Design review of a nanobody against a bacterial HEPN domain-containing protein

The starting design was a 113-residue nanobody that sat across a helical face of a bacterial HEPN domain-containing protein, using all three CDR loops and part of its framework.

Target sequence: MDLNDLQNKGFIKPFKASTSQIRDRLNLAKRDIKTAKRLLGSDTDWAFSIAYNAVLQAARALMFAKGYRPATGEGQHIAAVRFAEVILGKELGDEIYIFDKMRSKRHRIIYDVSGSVSSQETKSAFEFAVRFVEIVEKNLSAE

Starting nanobody: DVQLQASGGGSVQAGGSLRLSCVASQNVSDFSYVGWYRQVPGSQRERVALIYNTYTPYAGSVEGRFTISRDNAKNSIYLQMNNLKPEDSAVYYCRAFNLRVYWGQGTQVTVSS

Backbone model:
């Protein structure tokens, strides 16, 4: 699957992002990482949700940098996963797998009655968010 | 710092079994994720199995034959490999992550017809 396939399937569409729009997404990701860190010991569901948002914002920064955006608001989370898979997945398949599992868990937290997240799951999500933001920053710097 | 020591490789005939072990210098429960990878000369490393929280994905070519596990009391990560095939011949590496990625040294698995 390549970027043309994602566009033809309605996941992404062309978008000319400014340098500041890309940087703002990465800055939001870094702020969310700090917030999630503070919440690790007090509200595990919220800390998990914030860590996931950092991953999502970094993935959107990657999408913007490559000249795309999500085609719909409804599909924006899965579009971010699929886009990251095309760009990073050849070498970083575990990271893409984890991103998709976090997306699914975040969805259950919002829409299910017992979206409890253990302290260990939340710590894992936080540590992954730090790594994923670094991966995206490295990818964008390699241009 | 964190050290991973992989062992258990060797030679075996097709249809045989091997158990790989990876001993960590710290509690394996402290890692956010752990896994086994393999590499054939001239190719990139590929994921064989991963443990992330309650999820344990496998490569399609090994699903149903290989089982990843961990034993927190022994600080160890295992790969049980059953019904081995010649195409499973590779150098196998364990990997772990807690903010930083750690790799074990490889252990050779050779499966003969």
């Amino acid at each position: 699957m390549d970027l043309n396939d994602l566009q033809n399937k309605g996941f992404i569409k062309p978008f000319k992002a400014s340098t500041s729009q890309i940087r703002d997404r990465l800055n939001l990701a870094k702020r969310d990482i700090k917030t999630a860190k503070r919440l690790l010991g007090s509200d595990t569901d919220w800390a998990f949700s914030i860590a996931y948002n950092a991953v999502l914002q970094a993935a959107r920064a990657l999408m913007f940098a490559k000249g795309y955006r999500p085609a719909t608001g409804e599909g924006q989370h899965i579009a971010a996963v699929r886009f990251a898979e095309v760009i990073l997945g050849k070498e970083l398949g575990d990271e893409i797998y984890i991103f998709d599992k976090m997306r699914s868990k975040r969805h259950r937290i919002i829409y299910d009655v017992s979206g409890s997240v253990s302290s260990q799951e939340t710590k894992s999500a936080f540590e992954f968010a730090v790594r994923f933001v670094e991966i995206v920053e490295k990818n964008l710097s390699a241009e | 710092d964190v050290q991973l020591q992989a062992s258990g490789g060797g030679s075996v005939q097709a249809g045989g079994s091997l158990r790989l072990s990876c001993v960590a210098s710290q509690n394996v429960s402290d890692f956010s994720y752990v896994g086994w990878y393999r590499q054939v000369p001239g190719s990139q490393r590929e994921r064989v199995a991963l443990i992330y929280n309650t999820y344990t994905p496998y490569a399609g070519s090994v699903e149903g034959r290989f089982t990843i596990s961990r034993d927190n009391a022994k600080n160890s990560i295992y790969l049980q490999m059953n019904n081995l095939k010649p195409e499973d011949s590779a150098v196998y590496y364990c990997r772990a992550f807690n903010l930083r990625v750690y790799w074990g040294q490889g252990t050779q698995v050779t499966v003969s017809s």

All structures and binding effects were computed rather than measured. Numbering is sequential along each chain.

The binder's Tyr37, Arg47 and Arg95 met an acidic patch formed by target Asp94 and Glu95. In CDR1, Tyr33 lay against target Ile98 and hydrogen-bonded to Glu95 and Arg131. CDR2 covered target Tyr97, Ile98 and Lys101, while CDR3 reached Glu127, Val130 and Arg131.

Round 1 tried Tyr52Phe/Arg95Tyr, which was predicted to be strongly destabilizing for binding. Binder Tyr52 had rested on target Ile98, and Arg95 had formed salt bridges with the acidic patch. The variant could not be placed reliably. Losing the positive charge was a plausible cause, although neither mutation was tested alone.

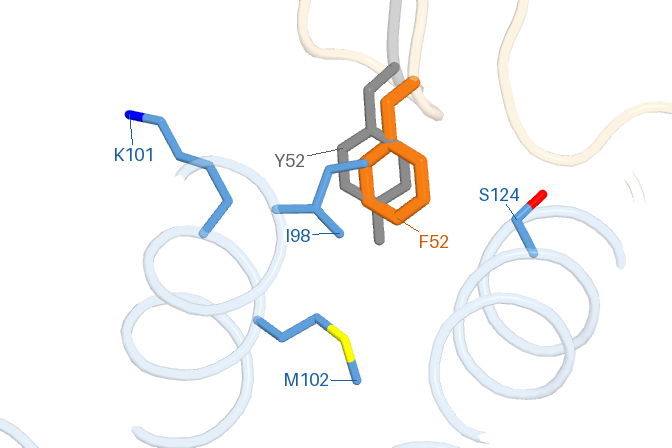
Tyr52Phe near target Ile98, Met102 and Ser124, with the old side chain gray, the new one orange and target residues blue. Only one of the repeated predictions is pictured each time, with dashes for its possible hydrogen bonds; only those that persist from model to model count as bonds in the text.

In round 2, Thr54Glu/Thr56Ile made the binder stickier in the model, and both were kept. Neither threonine had held a steady contact, nor did Ile56, and Glu54 sat near the like-charged target Glu121. Binder Phe97 gained contact with target Phe128, but the contacts at the mutated sites did not explain the improvement.

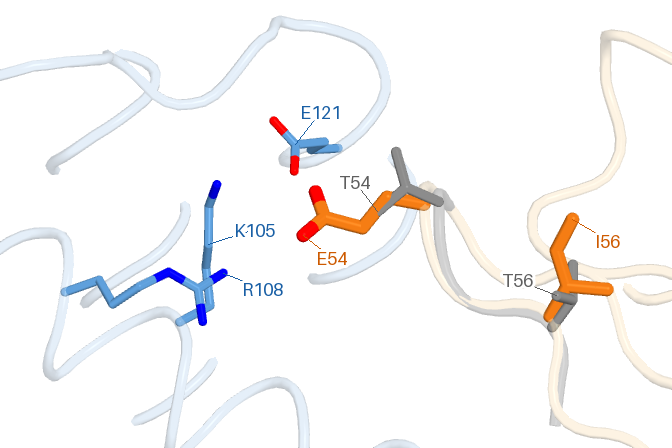
Thr54Glu/Thr56Ile with target Lys105, Arg108 and Glu121.

With Tyr52Trp/Pro57Asp/Arg100Gln in round 3, predicted affinity was higher, and all three were carried forward. Binder Trp52 reached beyond target Ile98 to Met102 and Ser124, suggesting that the larger ring covered this surface more fully. Asp57 lay on target Tyr97 as the proline had, and position 100 stayed off the interface. The gain belonged to the set, and came despite binder Arg95 losing its salt bridge to target Asp94.

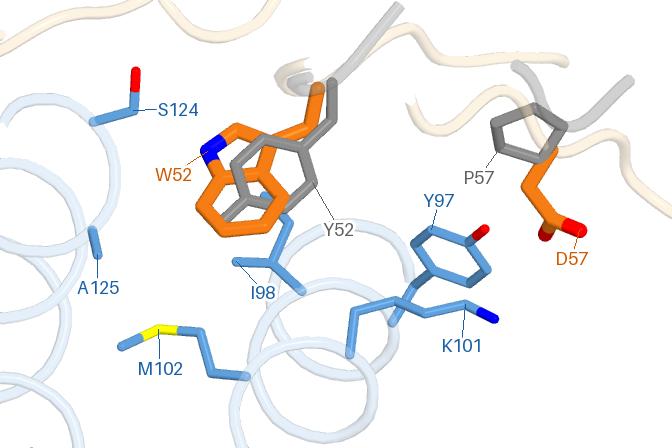
Tyr52Trp/Pro57Asp with target Tyr97, Ile98, Met102 and Ser124.

Given Ile56Val/Asp57Glu/Asn98Arg in round 4, the nanobody was expected to bind far less strongly than the best design so far. Contacts at positions 56 and 57 were unchanged. Where Asn98 had only grazed the target, Arg98 formed a salt bridge with its Glu127 but also approached its Lys123. Repulsion from that lysine may have offset the new pairing.

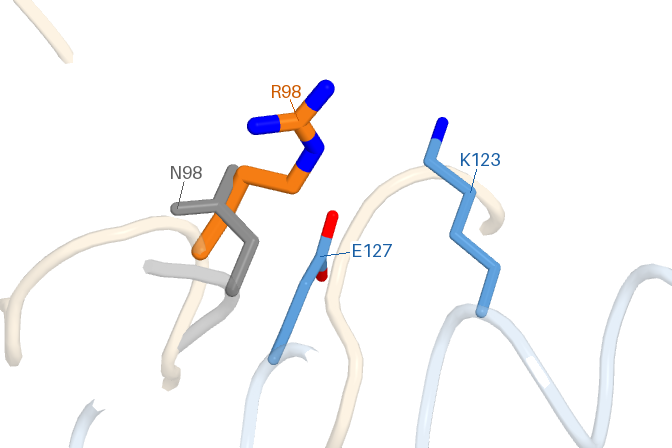
Asn98Arg with target Lys123 and Glu127.

Round 5 introduced Asp57Arg/Phe97Met, and the computed verdict was a large loss of binding. Arg57 still lay on target Tyr97. Met97 kept the phenylalanine's contact with target Arg131 but not with Phe128, and the binder's framework lost contacts around target Gly93 and Asp94. Either mutation could have been responsible.

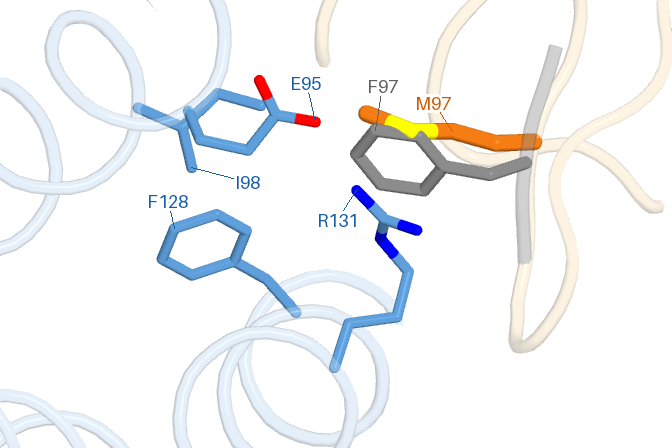
Phe97Met with target Glu95, Ile98, Phe128 and Arg131.

In round 6, Tyr33Asp/Leu99Tyr/Val101Pro left the modelled binder far less sticky, with no dependable binding position. Tyr33 had been hydrogen-bonded to target Asp94, Leu99 had touched target Glu127 and Val130, and Val101 had met target Arg131. An aspartate beside the acidic patch was probably repelled, and proline may have distorted CDR3.

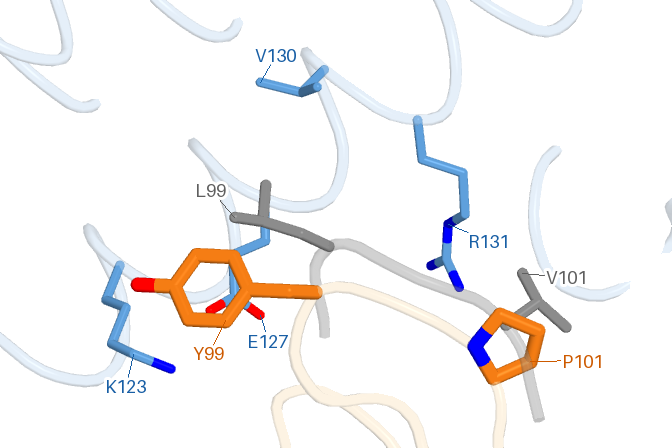
Leu99Tyr/Val101Pro with target Lys123, Glu127, Val130 and Arg131.

Once Phe97Val/Leu99Phe was in the sequence in round 7, predicted affinity rose, and this became the best design so far. Val97 held on to target Arg131 but gave up Phe128, so that contact was apparently dispensable. Phe99 added target Phe126 to the leucine's contacts, and binder Ser32 gained hydrogen bonds to target Ser124. The loops may have settled better, though neither mutation could take sole credit.

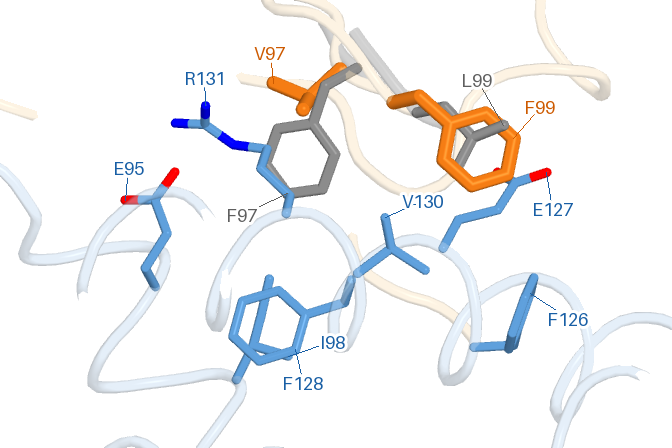
Phe97Val/Leu99Phe with target Phe126, Glu127, Phe128, Val130 and Arg131.

Round 8's Trp52Leu/Asp57Gly variant was predicted to bind much less strongly. Trp52 had by then been nestled among target Ile98, Lys101, Met102 and Ala125, with binder Asp57 on target Tyr97. No convincing complex emerged, perhaps because the smaller residues left this surface uncovered and glycine loosened the loop.

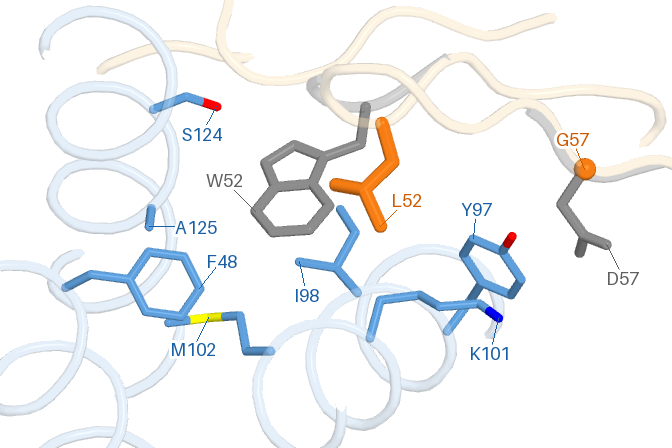
Trp52Leu/Asp57Gly laid onto the earlier design's pose, with target Tyr97, Ile98, Lys101 and Met102.

Round 9 tried Asp30Gly/Ile56Leu, which was computed to be roughly neutral for binding and was not kept. Before and after, position 30 only brushed target Glu127 and position 56 target Tyr97, consistent with tolerant sites at the rim.

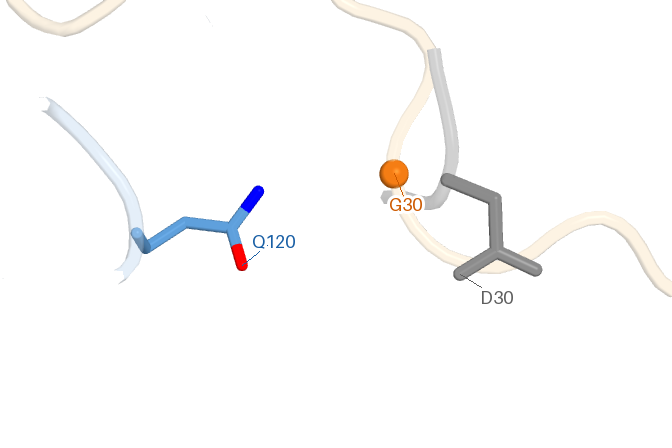
Asp30Gly with target Gln120.

In round 10, Leu50Gly/Tyr55Gly rendered the binder far less sticky in the prediction. Leu50 had covered target Asp94 and Tyr97, and Tyr55 had lain against target Tyr97 and Lys101. The variant found no reliable placement, probably because glycine offered no side chain for packing and made CDR2 more flexible.

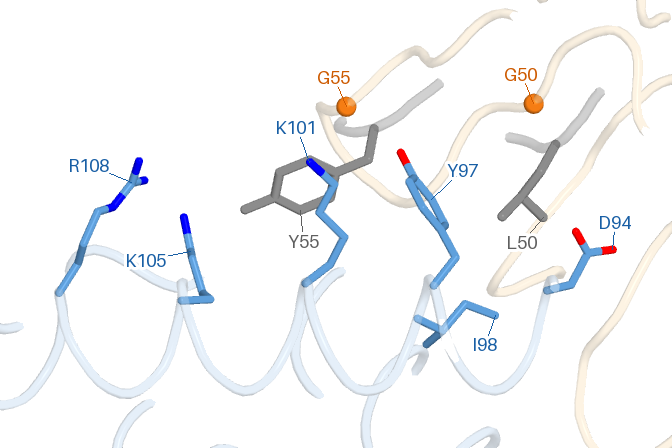
Leu50Gly/Tyr55Gly with target Asp94, Tyr97 and Lys101.

With Tyr33Val/Glu54Pro in round 11, expected affinity was much lower. Val33 retained target Ile98 but lost the tyrosine's contact with Phe128 and its hydrogen bonds to Glu95 and Arg131. Pro54 touched target Glu121, but could not replace the salt bridge that Glu54 had by then formed with target Lys105. Both mutations removed polar interactions, so both may have contributed.

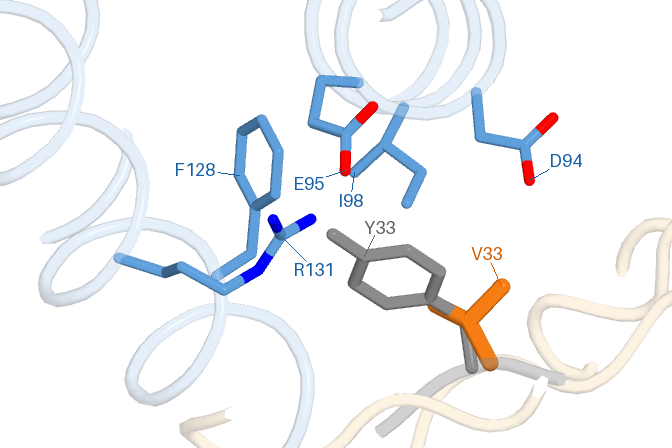
Tyr33Val with target Glu95, Ile98, Phe128 and Arg131.

Carrying Tyr33Arg/Val97Thr in round 12, the nanobody was predicted to bind far more weakly, and its position became uncertain. Both original residues had contacted target Arg131. An arginine there may have been repelled despite the nearby acids, while threonine made a nonpolar contact more polar.

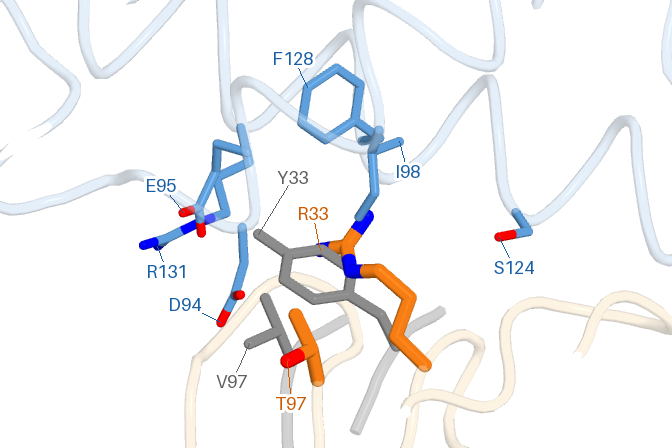
Tyr33Arg/Val97Thr with target Asp94, Glu95, Phe128 and Arg131.

Round 13 brought Tyr33Thr/Asp57Glu/Val101Leu, modelled as strongly destabilizing for binding. Thr33 scarcely reached target Ile98 and made none of the tyrosine's hydrogen bonds. Glu57 stayed on target Tyr97, and Leu101 lost a marginal contact with target Arg131. The missing tyrosine seemed the likeliest cause, though Glu57 had also featured in round 4's loss.

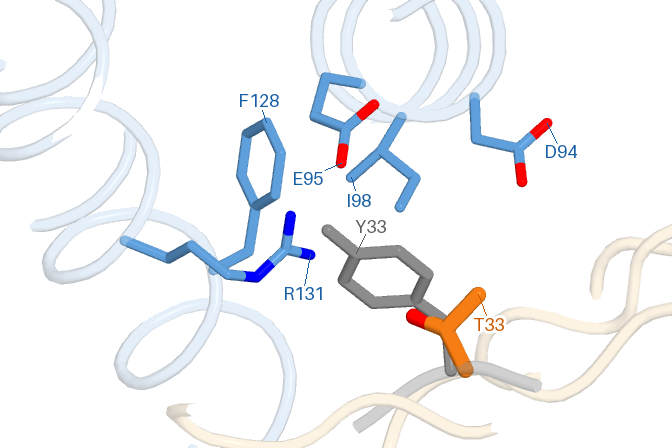
Tyr33Thr with target Glu95, Ile98, Phe128 and Arg131.

In round 14, Ile56Val/Asn98Ser left the binder about as sticky in the model, and was not adopted. Position 56 still skimmed target Tyr97, and position 98 target Glu127 and Arg131. This suggested that round 4 had suffered from Asp57Glu or Asn98Arg rather than Ile56Val.

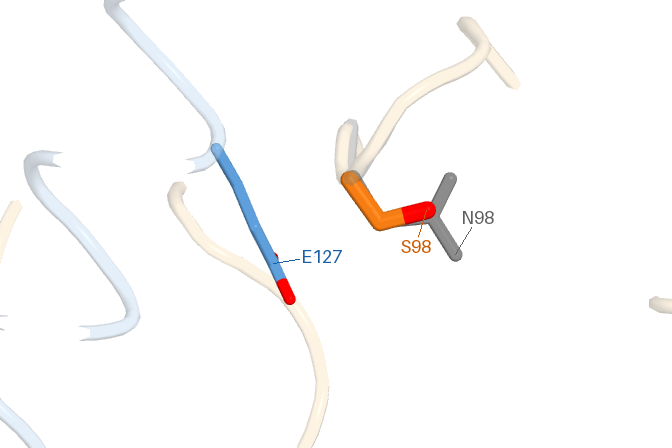
Asn98Ser with target Glu127.

With Trp52Phe/Asp57Pro/Phe99Leu in round 15, predicted affinity was essentially unchanged, and the best design so far stood. Phe52 still covered target Ile98 and Met102, Pro57 stayed on target Tyr97, and Leu99 let go of target Phe126. Binder Ser32 shifted its hydrogen bonding from target Ser124 to Glu127. The tolerance of Phe52 here pointed to Arg95Tyr as the problem in round 1, albeit in a different background.

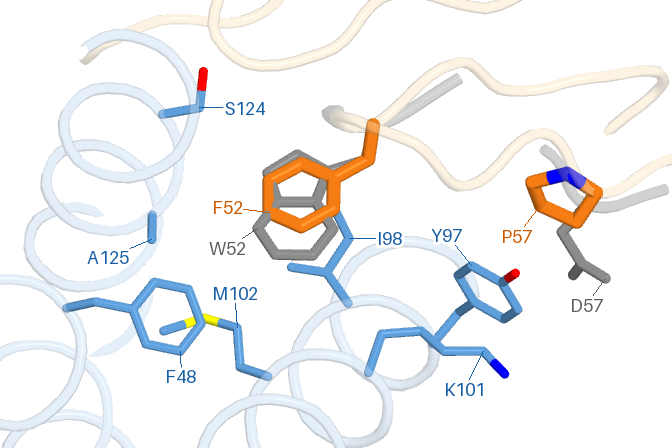
Trp52Phe/Asp57Pro with target Tyr97, Ile98, Met102 and Ser124.

Round 16's Ser32Lys/Asp57Ile variant was expected to bind far less strongly. Ser32 had been hydrogen-bonded to target Ser124, and Asp57 had rested on target Tyr97. The variant gave no trustworthy arrangement. Lysine may have been too long for the serine's close approach to the helix, though the isoleucine could not be excluded.

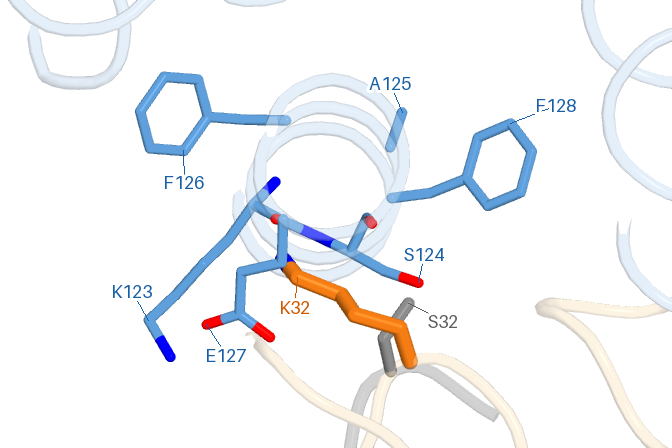
Ser32Lys laid onto the earlier design's pose, with target Lys123, Ser124, Glu127 and Phe128.

The best design overall came from round 7 and carried Tyr52Trp/Thr54Glu/Thr56Ile/Pro57Asp/Phe97Val/Leu99Phe/Arg100Gln. It was predicted to bind far better than the start, with a confidently modelled interface.

Final nanobody: DVQLQASGGGSVQAGGSLRLSCVASQNVSDFSYVGWYRQVPGSQRERVALIWNEYIDYAGSVEGRFTISRDNAKNSIYLQMNNLKPEDSAVYYCRAVNFQVYWGQGTQVTVSS

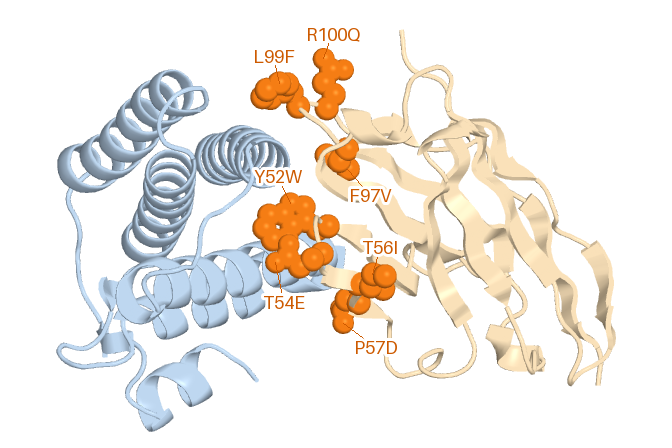
The whole final complex, with the target pale blue, the binder pale orange and side chains that differ from the start as orange spheres.

The predictions favored a binder that met target Asp94 and Glu95 with positive charge from Arg47 and Arg95 and a hydrogen bond from Tyr37. They favored tyrosine at binder position 33, combining packing with hydrogen bonding, and a small polar residue at 32. In CDR2, they favored an aromatic ring at 52 over target Ile98 and Met102, Leu50 and Tyr55 around target Tyr97, and Glu54 within reach of target Lys105. In CDR3, valine at 97 with phenylalanine or leucine at 99 suited the surface around target Val130 and Arg131. Binder positions 30 and 56 appeared tolerant, and 57 accepted aspartate or proline.

Because mutations always came in groups, these preferences remained inferences. The predictions argued against replacing binder Tyr33, removing the charge at 95, stripping bulk from CDR2, or placing long basic side chains at 32 or 98.